Side-chain swaps in a nanobody against a Bacillales phage protein

The target was a phage protein from Bacillales: MTMTNFKQKDFTSKGGKAYKFQFPGMRAASQISDRTKNKHGIPQEEKLGDEMMKHVIVQPKLSWDSFGDNKKEFNEVITAAYHFLEGVDEDEDEGEENGNDQ

The starting nanobody, numbered sequentially along its chain, was: QVQLVETGGGLVQAGGSLRLSCAASGNLSGILALGWFRQAPGKQRELVAAIDVFGEIKYADSVKGRFTISRDNTKGSVYLQMNSLKPEDTAVYYCAAGRYRDRRSSFRYWGRGTQVTVSS

All structures and binding effects described here were predicted by computation, and none was measured.

1. With glutamate in place of Gly26 in CDR1 and threonine in place of Phe54 in CDR2, predicted affinity fell sharply from the starting baseline. Gly26 had only grazed the target's His40 and Gly41, whereas Phe54 had packed against its Glu45, Phe74, Asn75 and Ile78. The mutant could not be placed reliably on the target. Losing the large ring was a plausible cause, though the two swaps were not separated.

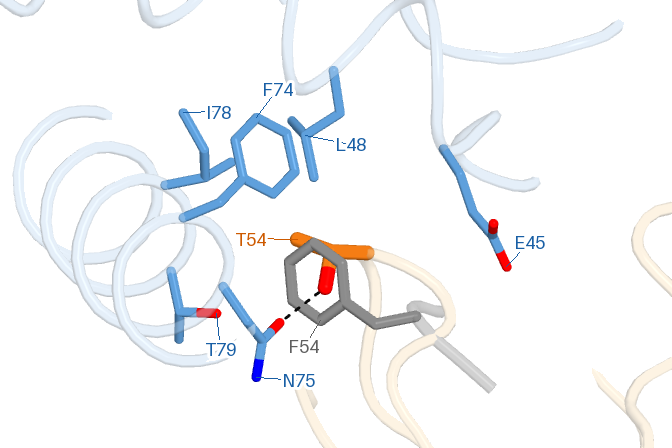
Threonine in place of Phe54 near target Glu45, Phe74, Asn75 and Ile78, with the old side chain gray, the new one orange and target residues blue. These views use one predicted model apiece and draw its polar contacts as dashes; some don't hold up in repeat predictions, and the text doesn't count them.

2. Lysine in place of Arg104, in CDR3, left predicted affinity essentially unchanged. The arginine had rested against target Asn98 and formed a backbone hydrogen bond with it, while lysine found no lasting partner. That contact appeared to be worth little, and the baseline stayed.

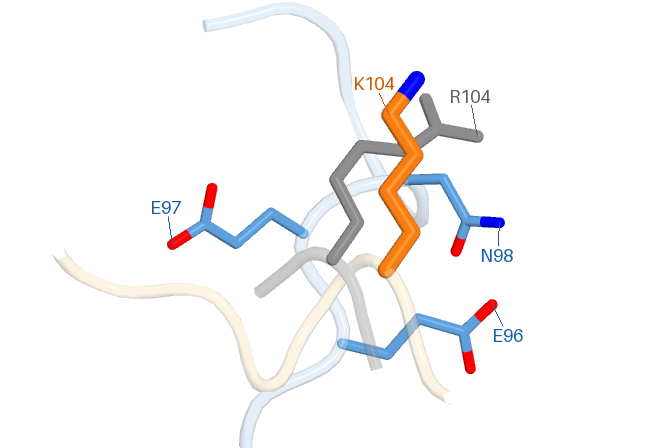
Lysine in place of Arg104, with target Glu96, Glu97 and Asn98.

3. Glycine in place of Arg103, also in CDR3, had a neutral predicted effect. The swap removed a positive charge near target Lys14, and glycine made no steady contact. Elsewhere, the binder's Val53 gained packing on target Gln44 and Glu45, and its Arg99 bonded to the backbone of target Val88. Neither these gains nor relief of the likely repulsion displaced the baseline.

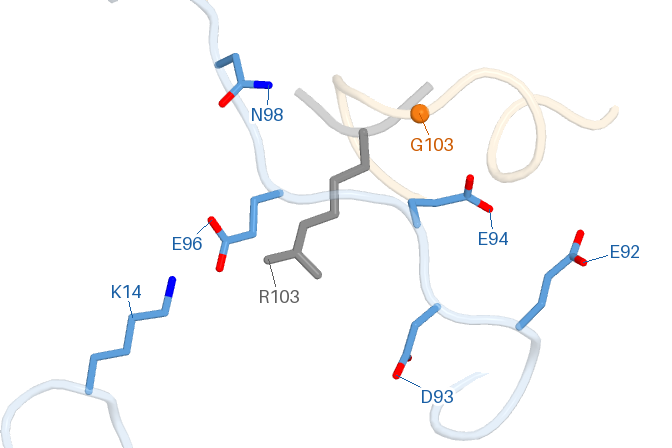
Glycine in place of Arg103, with target Lys14, Glu92, Asp93 and Glu94.

4. For valine in place of Gly30 in CDR1, together with lysine in place of Arg108 in CDR3, the predicted effect was negative. Gly30 had made backbone hydrogen bonds to target Tyr82 and His83; valine leaned on Glu86 and Val88 instead. Lys108 only brushed target Glu92, where arginine had lacked a partner. The binder's Ser29 picked up a bond to Tyr82, while its Asn27 and Asn73 lost theirs to target Lys37 and Asn38. A side chain at position 30 may have kept the backbone from approaching the target helix, but neither swap was tested alone.

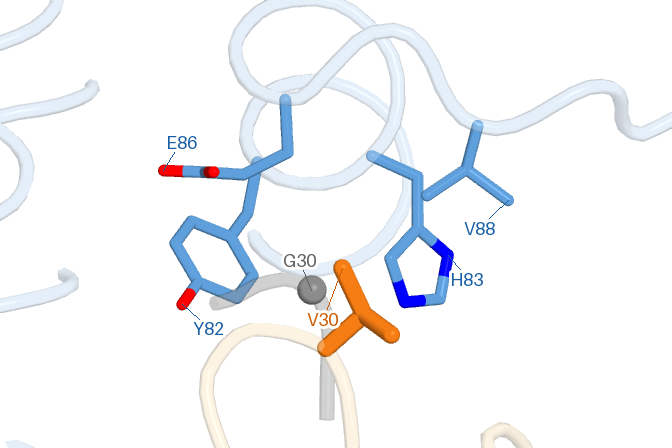
Valine in place of Gly30, with target Tyr82, His83, Glu86 and Val88.

5. Glycine in place of Ser105, in CDR3, raised predicted affinity, and this mutant became the baseline. Serine had made no steady contact, and glycine came only lightly against target Glu94. The binder's Asn27 and Asn73 even lost their hydrogen bonds to target Lys37 and Asn38, so the contacts did not explain the gain. Glycine permits backbone angles that other residues resist, which may have helped the loop settle.

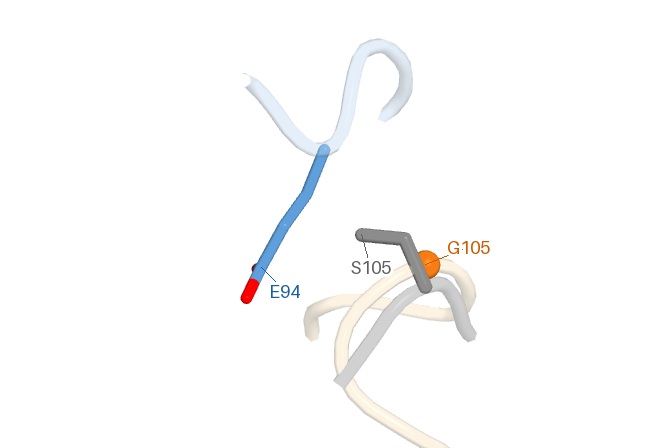
Glycine in place of Ser105, with target Glu94.

6. Glutamate in place of Lys58 in CDR2 and glycine in place of Tyr100 in CDR3 lowered predicted affinity. Lys58 had packed on target Asn98 and Gly99 and hydrogen-bonded to their backbone. Tyr100 had lain against target Thr79 and His83, with a hydrogen bond to the histidine. Neither replacement held a contact, and the nanobody shifted. Removing the ring or bringing a negative charge toward the target's acidic tail could each have been responsible.

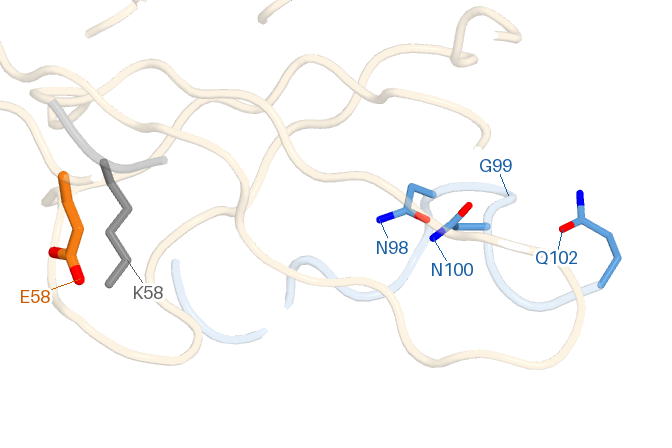
Glutamate in place of Lys58, with target Asn98, Gly99 and Asn100.

7. With tyrosine in place of Arg104, predicted affinity held level and the baseline was retained. In that baseline, the arginine formed a salt bridge with target Glu96; tyrosine packed on Asn98 instead. The binder's Arg99 also lost its salt bridge to target Asp91. Such charge pairs with the tail seemed dispensable, perhaps because water competes well for exposed charges.

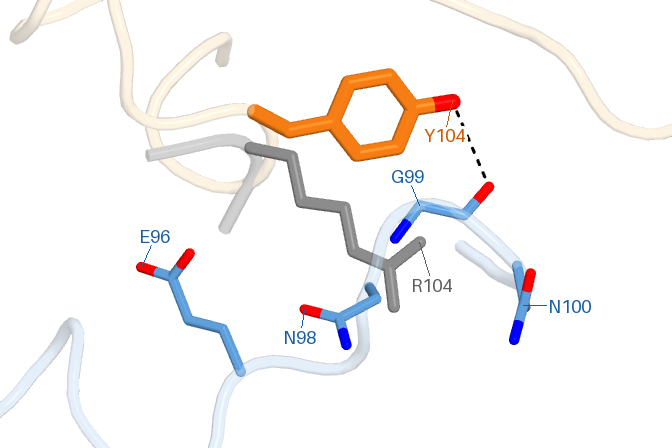
Tyrosine in place of Arg104, with target Glu96 and Asn98.

8. Leucine in place of Gly30 and threonine in place of Gly105 had a strongly negative predicted effect. Like valine, leucine traded backbone bonding to target Tyr82 for packing on Glu86 and Val88. Thr105 rested on target Glu96, where glycine had just grazed Glu94. The binder's Arg99 lost its backbone bond to target His83 and its contacts with Asp91. Both loops had given up a glycine, so either could have been strained.

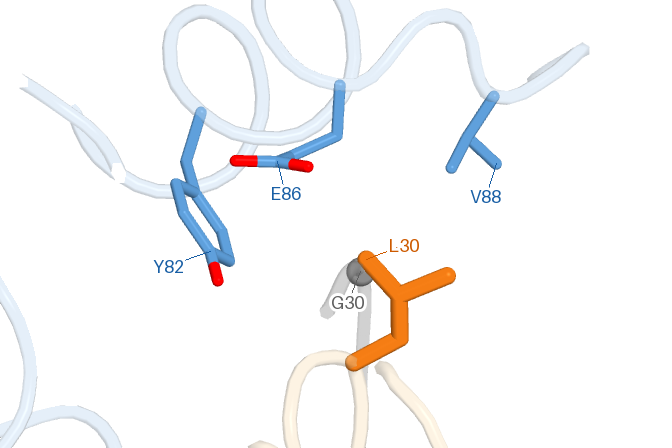
Leucine in place of Gly30, with target Tyr82, Glu86 and Val88.

9. Lysine in place of Leu34, in CDR1, made no appreciable difference to predicted affinity. Neither side chain held a contact with the target, which probably explained the tolerance. The binder's Tyr100 gained a hydrogen bond to target Glu90, while its Arg99 let go of Asp91. The baseline kept its leucine.

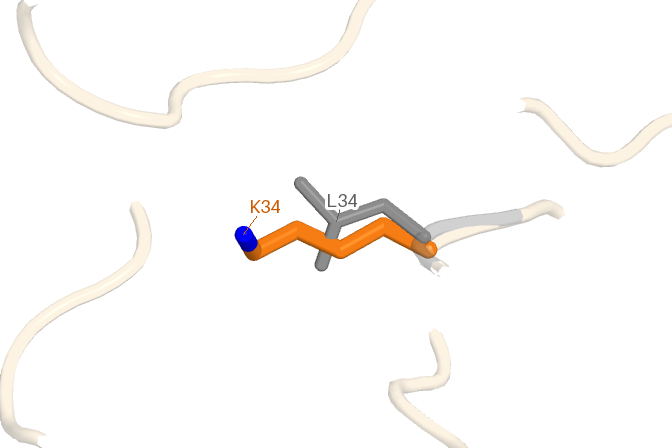
Lysine in place of Leu34, with no target residue close enough to be drawn.

10. With leucine in place of Gly30 and leucine in place of Arg101 in CDR3, predicted affinity dropped. Leu30 again lay on target Glu86 and Val88 without glycine's bond to Tyr82, and the binder's Arg99 again lost its bond to target His83. Leu101 made no contact, whereas arginine had paired with target Asp101. Every mutant lacking Gly30 had now fared worse, which pointed to a need for glycine there, although each carried a second swap.

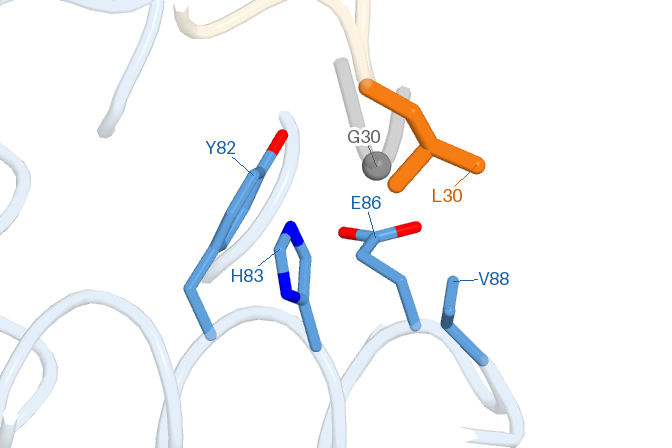
Leucine in place of Gly30, with target Tyr82, His83, Glu86 and Val88.

11. Leucine in place of Phe54 sent predicted affinity down steeply. The packing on target Glu45, Phe74, Asn75 and Ile78 gave way to a complex with no dependable binding geometry. This single swap showed that the position mattered in its own right. Leucine is also hydrophobic, so the site probably needed the size and flat face of the ring.

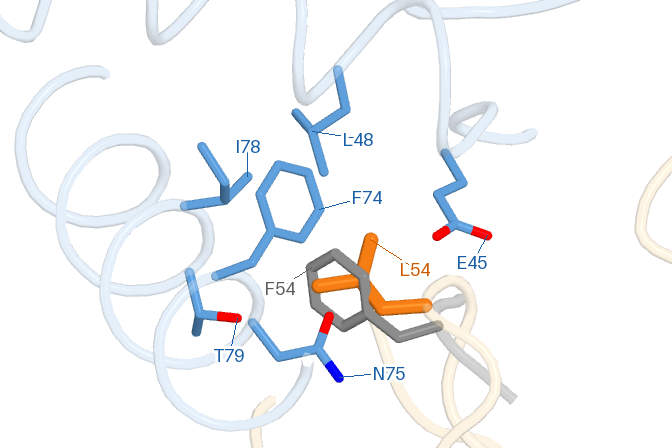
Leucine in place of Phe54, with target Glu45, Leu48, Phe74, Asn75 and Ile78.

12. For leucine in place of Phe54 combined with isoleucine in place of Tyr100, the predicted effect was severely negative. The mutant lacked both the ring that met target Phe74 and Ile78 and the one that met Thr79 and His83, and its placement was uncertain. Because Leu54 alone had done as much, little could be learned about Ile100.

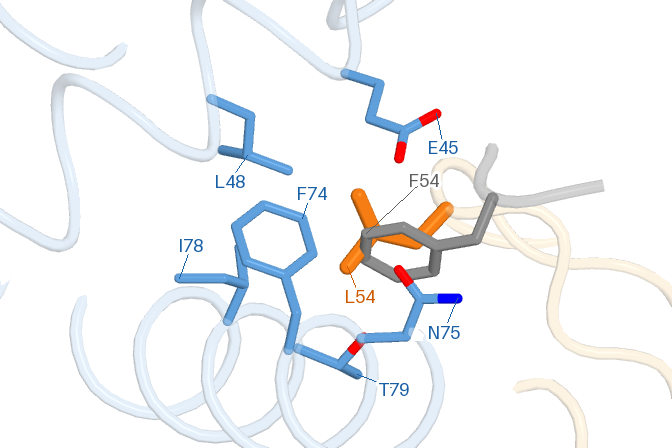
Leucine in place of Phe54, with target Phe74, Asn75, Ile78 and Thr79.

13. Serine in place of Phe54 and asparagine in place of Lys58 produced a large fall in predicted affinity. No trustworthy complex emerged to replace the ring's packing or the lysine's hold on target Asn98 and Gly99. Small, polar serine was unlikely to cover a patch that leucine could not, and the effect of Asn58 remained unknown.

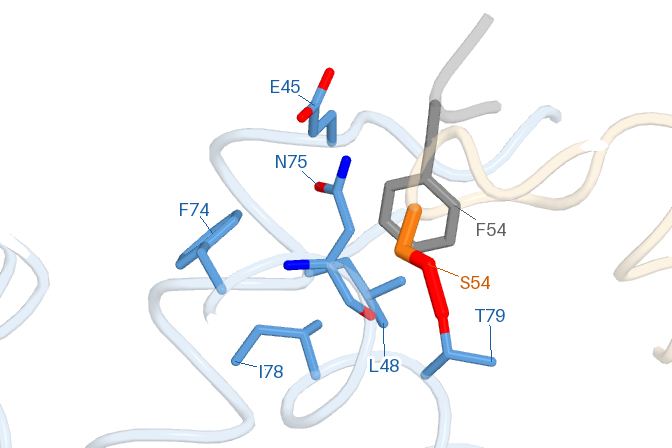
Serine in place of Phe54, with target Glu45, Phe74, Asn75 and Ile78.

14. With arginine in place of Ser106, in CDR3, predicted affinity fell a long way. Serine had lacked a steady partner, and arginine formed salt bridges with target Glu92 and Asp93. However, the nanobody moved, and its Arg99 exchanged Asp91 for Glu92 and lost the backbone bond to target His83. The new charge pairs may have come at the expense of the fit against the helix.

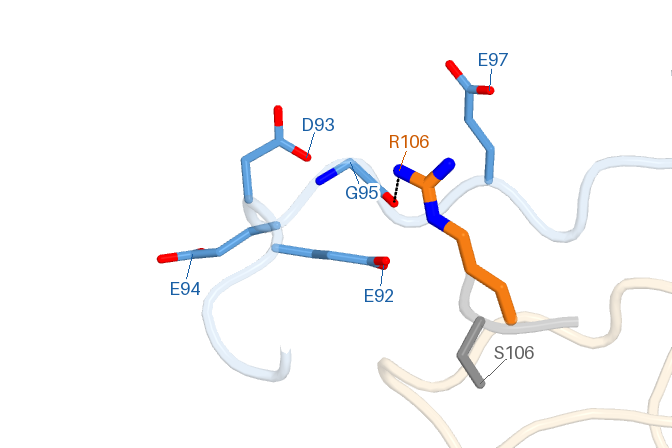
Arginine in place of Ser106, with target Glu92, Asp93 and Glu94.

15. Proline in place of Val53, in CDR2, had a large negative predicted effect. Valine had lightly touched target Pro43, Glu45 and Leu48, while proline packed on Pro43 alone. The binder's framework residues Asn73 and Thr74 rearranged their bonds to target Asn38 and Gln44, and its Arg99 lost the bond to His83. Proline restricts the backbone and lacks an amide hydrogen, so it may have distorted the loop carrying Phe54.

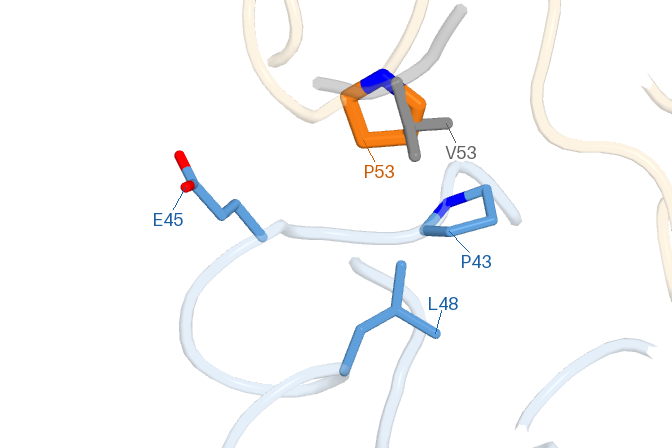
Proline in place of Val53, with target Pro43, Glu45 and Leu48.

16. With phenylalanine in place of Ile31, in CDR1, predicted affinity rose, making this mutant the baseline. Isoleucine had only skimmed target Pro43 and Tyr82, whereas the ring packed on Val88. The binder's Leu32 also gained packing on target Leu48, as did its Lys75 on target His40. The larger side chain probably buried more nonpolar surface, while leaving the neighboring Gly30 intact.

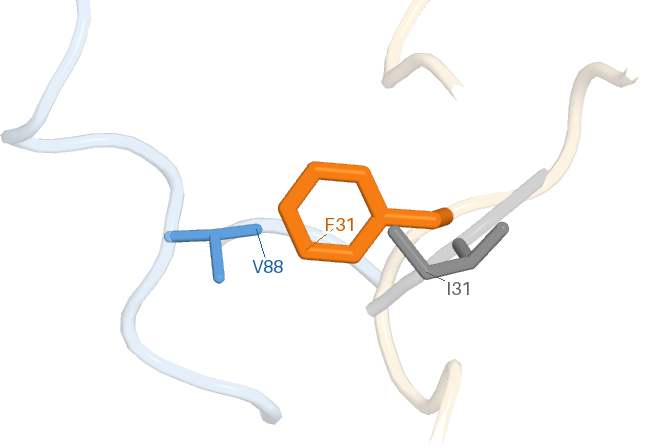
Phenylalanine in place of Ile31, with target Val88.

17. Isoleucine in place of Leu32 and lysine in place of Leu34, both in CDR1, had a positive predicted effect and were both carried forward. Leu32 had touched target Pro43, Leu48, Thr79 and Tyr82. Isoleucine kept only the last two, while the binder's Val53 packed on Pro43. Lys34 made no steady contact, and the binder's Glu56 and Tyr100 lost hydrogen bonds to target Asn75 and His83. These contacts offered no clear explanation. The earlier neutrality of Lys34 hinted that Ile32 mattered more, but it was never tried alone.

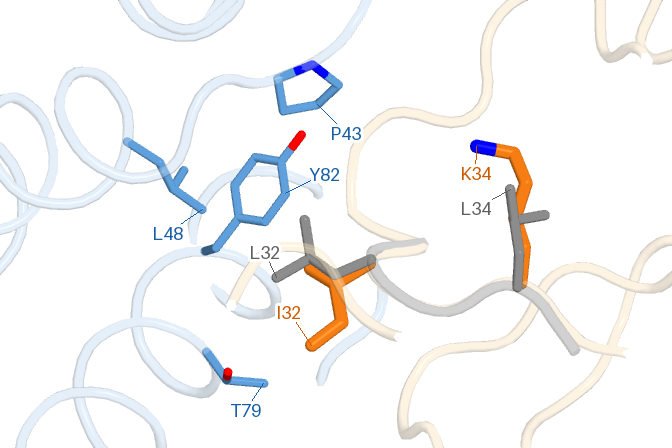
Isoleucine in place of Leu32 and lysine in place of Leu34, with target Pro43, Leu48, Thr79 and Tyr82.

The best design carried Phe31, Ile32, Lys34 and Gly105. Its interface was modelled with confidence, and its predicted affinity was far above that of the starting nanobody.

Its sequence was: QVQLVETGGGLVQAGGSLRLSCAASGNLSGFIAKGWFRQAPGKQRELVAAIDVFGEIKYADSVKGRFTISRDNTKGSVYLQMNSLKPEDTAVYYCAAGRYRDRRGSFRYWGRGTQVTVSS

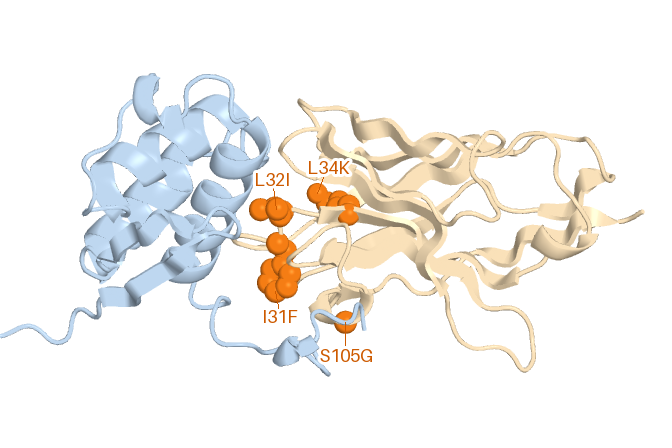
The whole final complex, with the target pale blue, the binder pale orange and side chains that differ from the start as orange spheres.

Against this target, the predictions favored close packing on the helical surface from Asn75 to His83 and its neighboring residues. The clearest need was for phenylalanine at binder position 54, against target Glu45, Asn75 and Ile78. In CDR1, they favored glycine at 30 for backbone bonding to target Tyr82 and His83, an aromatic ring at 31 on Val88, and a branched hydrophobic residue at 32 on Thr79 and Tyr82. In CDR3, they favored glycine at 105 and an undisturbed backbone bond from Arg99 to target His83. Tyr100 covered target Thr79 and His83, though its contribution was never isolated. Binder positions 34, 103 and 104 tolerated the swaps tried.

The predictions argued against smaller side chains at binder position 54, proline at 53, arginine at 106 and, less certainly, bulk at 30. Salt bridges to the target's acidic tail could be lost with little predicted cost, and the predictions did not favor adding them where the fit against the helix suffered.